Client: The site on this DUF982 domain-containing protein from Rhizobium mixes greasy side chains with acidic ones. How does a binder cover the first kind while accommodating the second?

The target: MKRNGLAFRPVGLAMHRIGKYRVVNSVGLAADTLLQHWPTDDGEDFSEAVMACLDGLYDRIPPEDVRAAFIKAAHEANIIVIELVRPAHPRN

The starting minibinder: SKYEDIREFVRLFRIMASNLGKDPEKVAEAKRKFIELIEGADPRAKSYLEELFEYLIGKLEEMAQ

A model of the two together, with the target as the first chain:
């Protein structure tokens, strides 16, 4: 199970107070967010995203496919997704 | 169904995490229900639930430090 090589393009989620958001940029952080910080647990897209995170952690699908499933789960839960997000400047 | 199994797993995890270091009886009860969930799960979901369990035990151990 790989944990450190599973980055994907960042996703901003409006999950808290107005003006605050959570940035999710890896399969592990997506799993943590779904399991510990999600407002719902009763959707098919939620369950598919949880399974997709495991598939990503076990190298069955690429991290960008996990990202896509995660975004679908966010839409299902009525979470505003902020795709800012090609970084305006790379970190080099 | 596999979706309901995943949902119940997440609910049980959240109970365990919320009560870790606070109410050991609730943690033990949730753990028993967790084991029952895996044993009775849809075969298509069972391996995912076992993988989730491994992931979550690691998280709970981190939180207990």
């Amino acid at each position: 199970m790989k944990r450190n090589g599973l980055a994907f393009r960042p996703v901003g989620l409006a999950m808290h107070r107005i003006g605050k958001y959570r940035v999710v940029n890896s399969v592990g952080l997506a799993a943590d967010t779904l399991l510990q910080h999600w407002p719902t647990d009763d959707g098919e897209d939620f369950s598919e995203a949880v399974m997709a995170c495991l598939d990503g952690l076990y190298d069955r699908i690429p991290p960008e496919d996990v990202r896509a499933a995660f975004i679908k789960a966010a839409h299902e839960a009525n979470i505003i997704v902020i795709e800012l997000v090609r970084p305006a400047h790379p970190r080099n | 169904s596999k979706y309901e199994d995943i949902r119940e797993f997440v609910r049980l995890f959240r109970i365990m995490a919320s009560n870790l270091g606070k109410d050991p009886e609730k943690v033990a009860e949730a753990k028993r229900k967790f084991i029952e969930l895996i044993e009775g799960a849809d075969p298509r979901a069972k391996s995912y639930l076992e993988e989730l369990f491994e992931y979550l035990i690691g998280k709970l151990e981190e939180m207990a430090q």

Consultant: It lays helices 1 and 3 over the target's hydrophobic L35, F46, V50, M51 and L54, and meets the surrounding acids with polar groups. The structures and outcomes here all come from a model's predictions and scoring, with nothing measured in an assay.

Client: What does the binder mutation R14Q do?

Consultant: R14, on helix 1, hydrogen-bonds to the backbone of target L34, L35 and W38. Predicted affinity is essentially unchanged, and the start remains the working design. Q14 only grazes target L34 and L35, but binder V10 gains contact with L35, which may compensate.

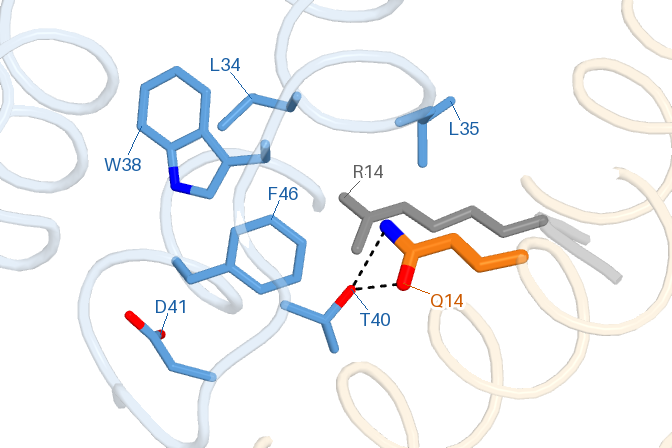
R14Q near target L34, L35 and W38, with the old side chain gray, the new one orange and target residues blue. Dashes in these pictures mark polar contacts in a single prediction; the text goes by what most predictions agree on, which may be fewer bonds.

Client: And I6A, on the same helix?

Consultant: I6 rests against target S47, V50 and M51. Predicted affinity is far lower, and the binder cannot be placed reliably. Alanine probably leaves too little side chain to cover this patch.

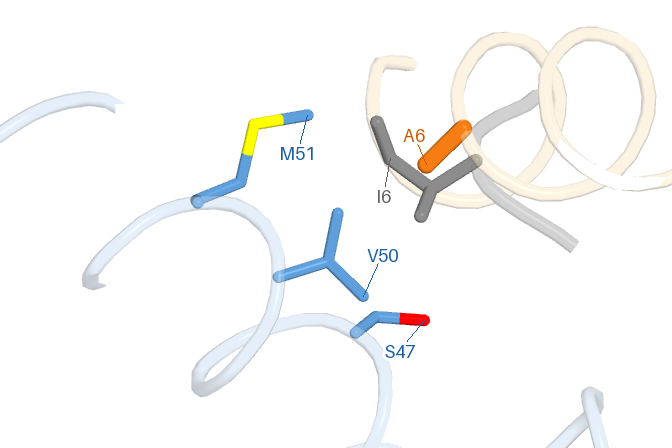
I6A beside target S47, V50 and M51.

Client: How do Y3H, R14S and E51Y fare together?

Consultant: Y3 lies along target E44, S47, E48 and M51, hydrogen-bonding to S47 and E48. R14 holds the target backbone, while E51, on helix 3, touches target L54 and Y58 and forms a salt bridge with R60. The combination is far inferior by the score. No dependable complex emerges, and the loss cannot be assigned to one mutation.

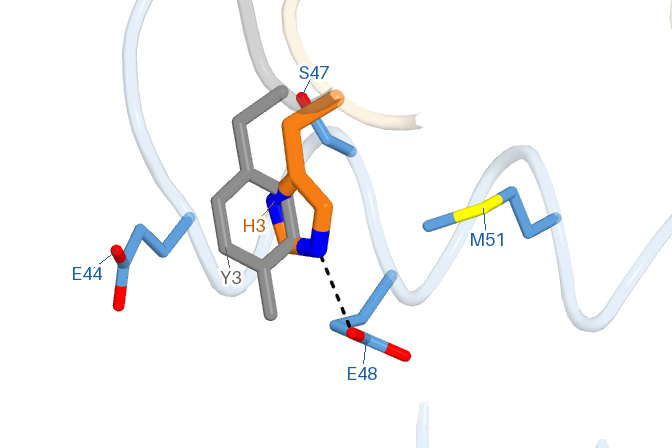
Y3H with target E44, S47, E48 and M51.

Client: What about Y3Q with I6F?

Consultant: Y3 and I6 both touch target S47 and M51. The score holds level, so neither mutation is kept. F6 preserves isoleucine's contacts, Q3 merely brushes the target, and binder K2 gains a salt bridge to target E48. Phenylalanine appears tolerated, although the two mutations could offset each other.

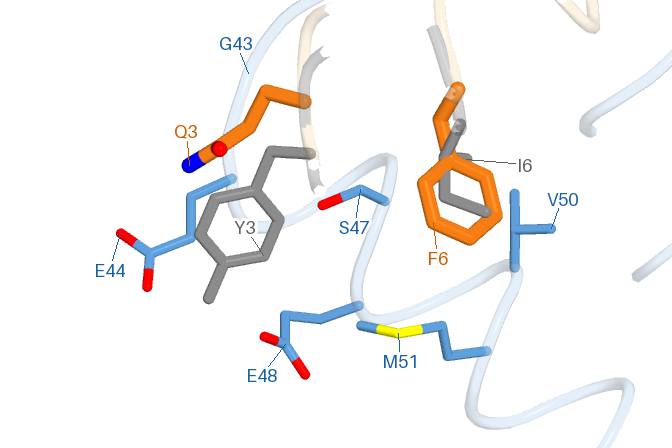
Y3Q and I6F near target E44, S47, V50 and M51.

Client: What happens with R7D plus V10Y?

Consultant: On helix 1, R7 lies against target D41 and D42, and V10 against F46. Predicted affinity is much lower, with no trustworthy placement. Aspartate may be repelled by the acidic loop, and tyrosine may be too bulky, but this trial cannot separate them.

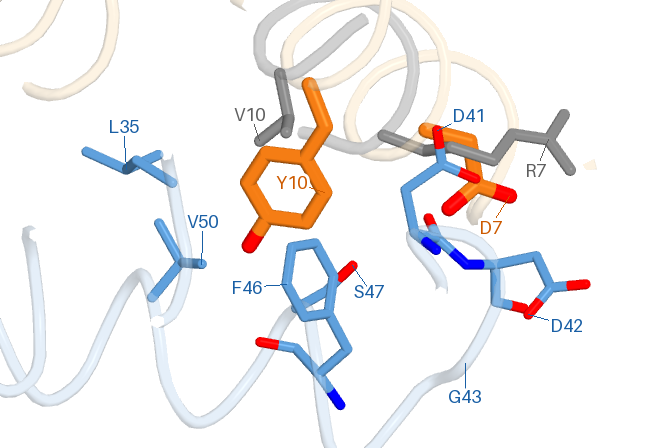
V10Y and R7D laid onto the earlier design's pose, near target D41, D42 and F46.

Client: And I6Y alone?

Consultant: This again replaces the isoleucine on target S47, V50 and M51, and predicted affinity is lower. Y6 misses target V50, while binder K2 and Y3 lose contacts too. Given the phenylalanine trial, the hydroxyl may suit this greasy spot poorly, though that trial also changed position 3.

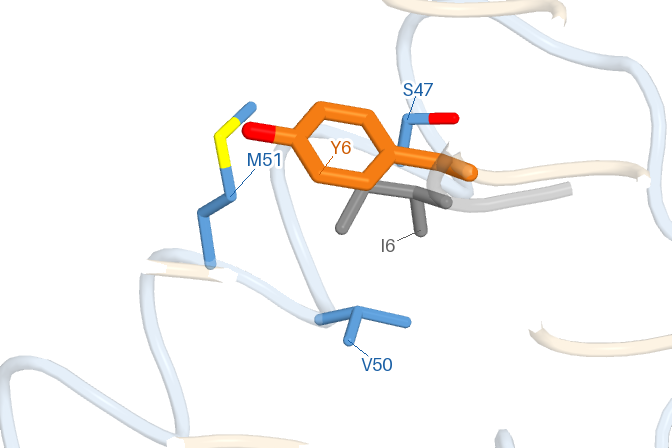
I6Y beside target S47, V50 and M51.

Client: How does L52I fare on helix 3?

Consultant: L52 sits against target L35, V50 and L54. Its isomer is inferior by the score. I52 keeps V50 and L54 but no longer reaches L35. Branching nearer the backbone may fit this space or the helix less well.

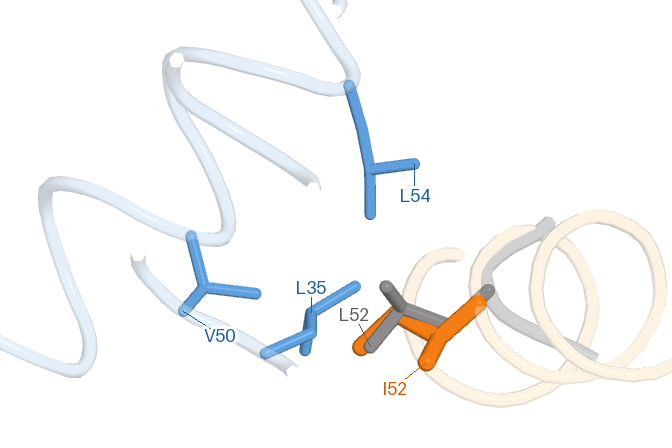
L52I with target L35, V50 and L54.

Client: What about E54M?

Consultant: E54, also on helix 3, hydrogen-bonds to target Y58. Predicted affinity stays about the same, and the mutation is not kept. M54 finds no lasting partner, and binder L52 loses target L35, so neither lost contact seems essential.

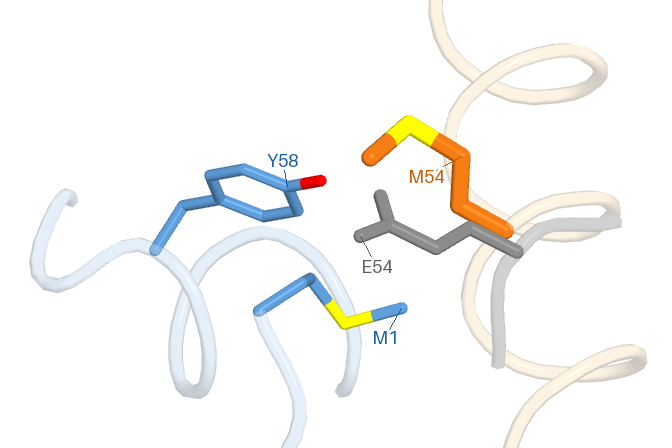
E54M near target M1 and Y58.

Client: And K59S, further along that helix?

Consultant: K59 only skims target D32. The score shows no clear difference, leaving the working design as it was. S59 has no stable contact, binder R14 adds a bond to the backbone of target T40, and binder L52 loses target L35. The lysine apparently contributes little in this design.

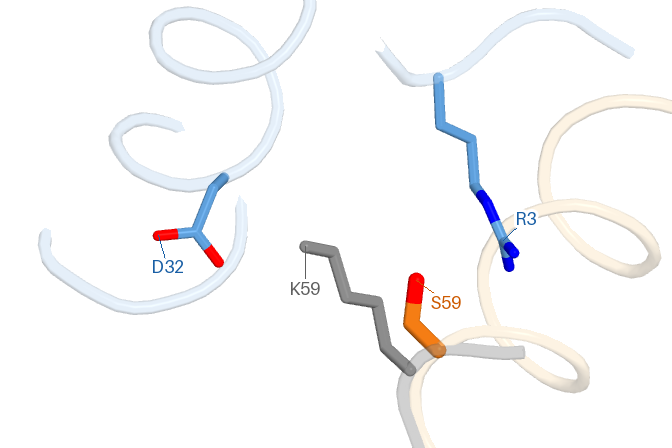
K59S near target R3 and D32.

Client: What does R14W do?

Consultant: It replaces the arginine bonded to the backbone of target L34, L35 and W38. Predicted affinity is far lower, and the binder's position becomes uncertain. Since glutamine is tolerated without those bonds, the rigid ring's bulk is the likelier problem.

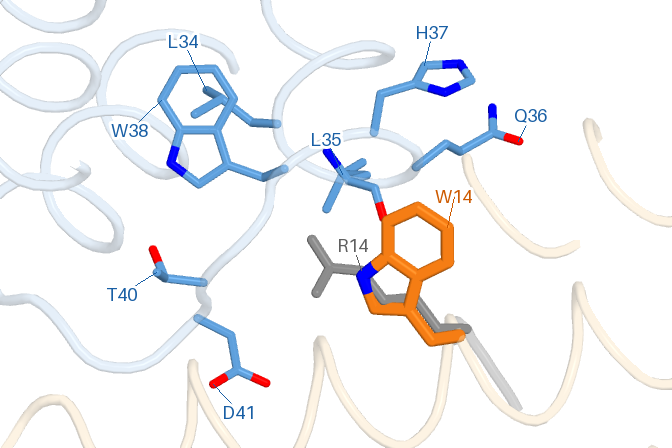
R14W laid onto the earlier design's pose, near target L34, L35, W38 and T40.

Client: And R7S?

Consultant: R7 leans on target D41 and D42. With serine, predicted affinity is higher, and this becomes the working design. S7 hydrogen-bonds to the backbone of D41 and still touches D42. Binder R14 gains a bond to the backbone of target T40, while binder L52 loses target L35. A small polar group may fit against this loop better than a long one, even one of complementary charge.

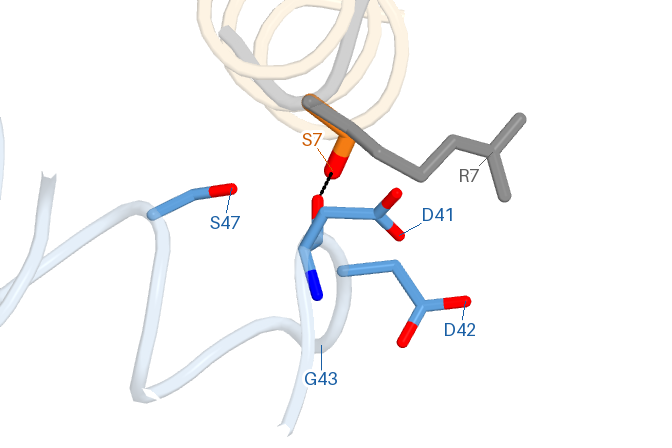
R7S beside target D41, D42 and G43.

Client: What comes of adding K2I and S18A?

Consultant: Both are on helix 1, where K2 touches target M51 and S18 has no regular partner. The pair is superior by the score and joins R7S in the working design. I2 keeps M51 and A18 stays off the interface, while binder E54 and Y55 lose contacts with target Y58 and L35, respectively. Isoleucine may suit the greasy methionine, and alanine may steady the helix, but neither is tested alone.

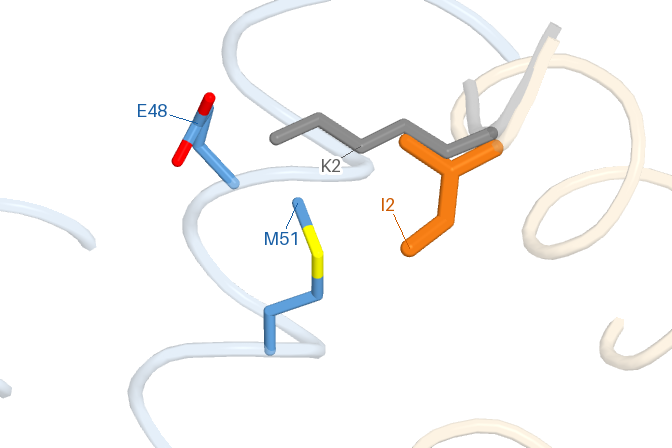
K2I near target E48 and M51.

Client: How about F13M with Y48Q?

Consultant: F13, on helix 1, covers target L35 and Q36. Y48, on helix 3, lies across target M51, L54 and D55 and bonds to the backbone of M51. Predicted affinity is much lower. M13 loses its hold, Q48 just brushes M51 and L54, and binder Y3 and K59 lose contacts as well. One or both rings probably provide coverage that flexible side chains cannot.

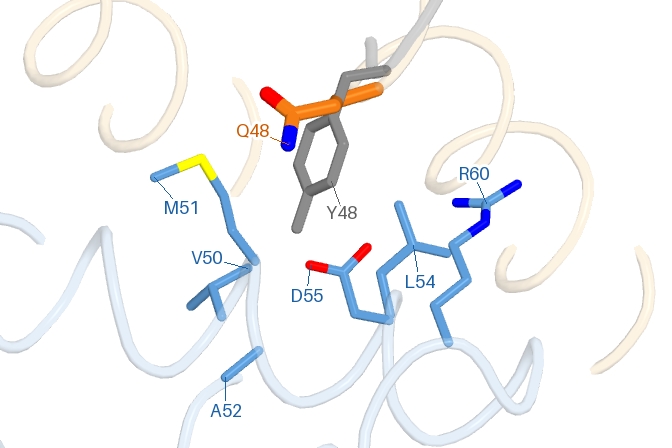
Y48Q with target M51, L54 and D55.

Client: And Y55R?

Consultant: Y55, on helix 3, rests on target A31 and L57 in the working design. Arginine is inferior by the score. R55 keeps L57 and reaches Y58 but leaves A31, suggesting that a charged chain covers this nonpolar patch less well than a ring.

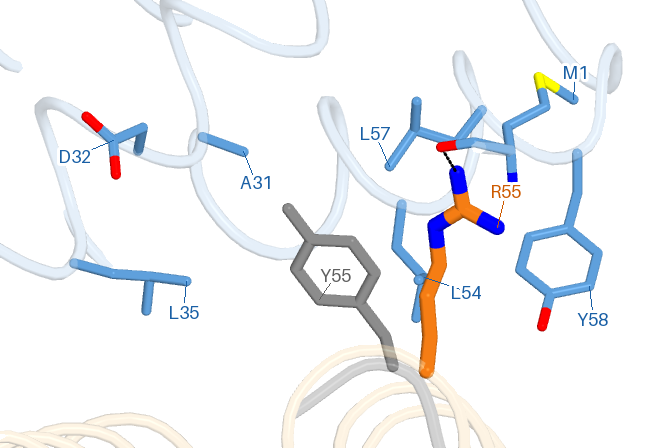
Y55R near target A31, L57 and Y58.

Client: What do S7N and K59L do together?

Consultant: S7 bonds to the backbone of target D41 and touches D42, and K59 by now forms a salt bridge with target D32. Predicted affinity is far lower. N7 trades the backbone bond for one to target S47, and L59 makes only glancing contacts. New contacts from binder R11 and Y55 do not make up for it. Either lost polar interaction could be responsible, though K59S was neutral before that bridge appeared.

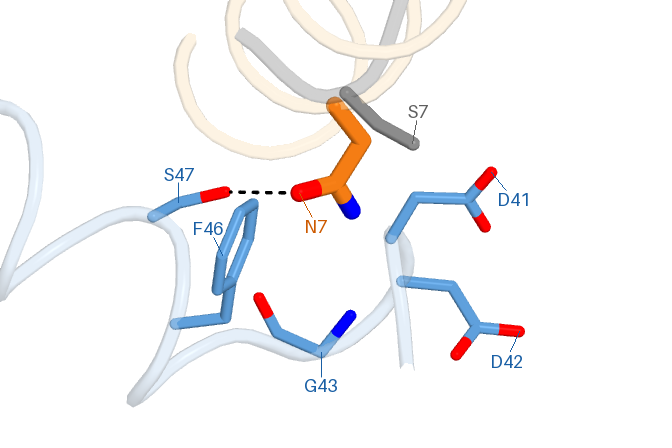
S7N beside target D41, D42 and S47.

Client: What about F9A, L56T and I57M?

Consultant: L56, on helix 3, touches target L35, while its neighbour I57 and helix 1's F9 have no consistent target contact. Predicted affinity is far higher, and all three enter the working design. T56 keeps L35, and A9 and M57 remain off the interface. Binder E54 regains target Y58, and binder Y55 regains target L35. These contacts hardly explain so large a gain. The helices may settle together differently, and no single mutation can be credited.

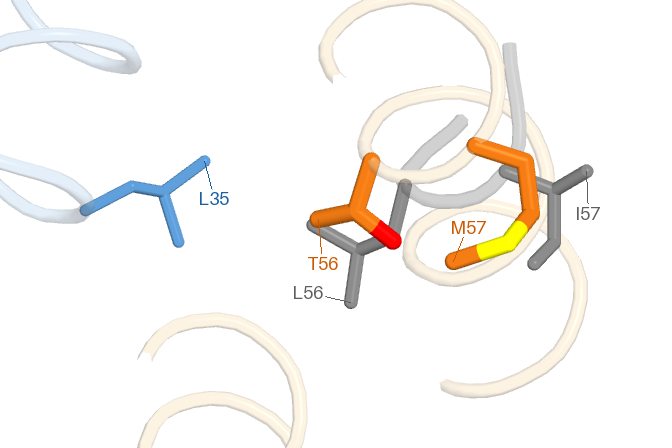
L56T and I57M near target L35.

Client: And R14V, Y48K and Y55M together?

Consultant: R14 now bonds to the backbone of target L34, L35 and T40. Y48 covers target M51 and L54 and bonds to D55, while Y55 covers target M1, A31, L35 and L57 and bonds to D32. This variant is far inferior by the score, with no credible bound arrangement. Removing two rings and the backbone bonds at once probably costs too much, though their shares are unknown.

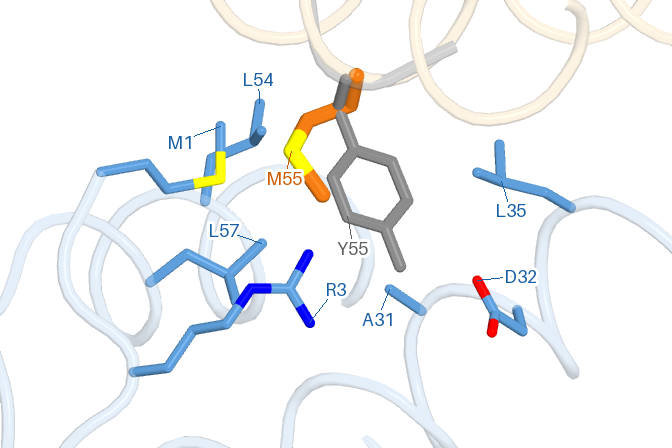
Y55M laid onto the earlier design's pose, near target A31, D32, L35 and L57.

Client: Which design ranks highest overall?

Consultant: The one carrying K2I, R7S, F9A, S18A, L56T and I57M. Its predicted affinity is far higher than the start's, and its interface is modelled with confidence.

Its sequence: SIYEDISEAVRLFRIMAANLGKDPEKVAEAKRKFIELIEGADPRAKSYLEELFEYTMGKLEEMAQ

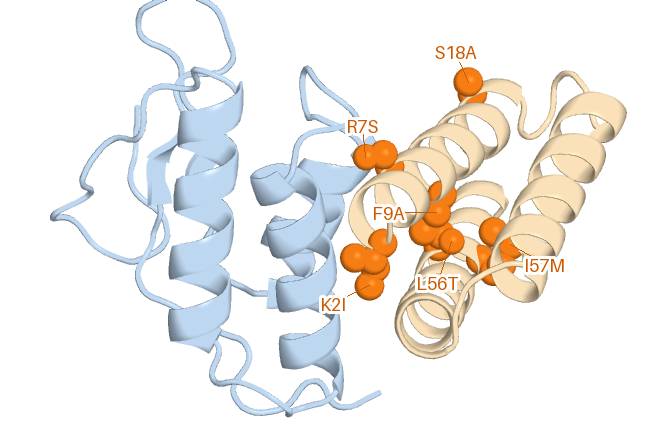
The whole final complex, with the target pale blue, the binder pale orange and side chains that differ from the start as orange spheres.

Client: So what does this target want from a binder?

Consultant: The predictions favor a hydrophobic centre with well-fitted polar edges. Binder position 6 needs a substantial nonpolar side chain over target V50 and M51, and leucine is preferred to isoleucine at 52. Aromatic rings are favored at 55 and at one or both of 13 and 48, covering target L35, M51, L54 and L57.

At the edges, they favor serine at binder position 7, against the backbone of target D41. Arginine at 14 bonds to the target backbone, though glutamine scores similarly in the starting design. The best design also pairs binder R11, E51 and K59 with target D41, R60 and D32, respectively, and carries I2 with A18, and A9 with T56 and M57, which are supported only as groups.

They disfavor alanine or tyrosine at binder position 6, tryptophan at 14 and arginine at 55. An acid at 7 combined with a bulky ring at 10 is also best avoided.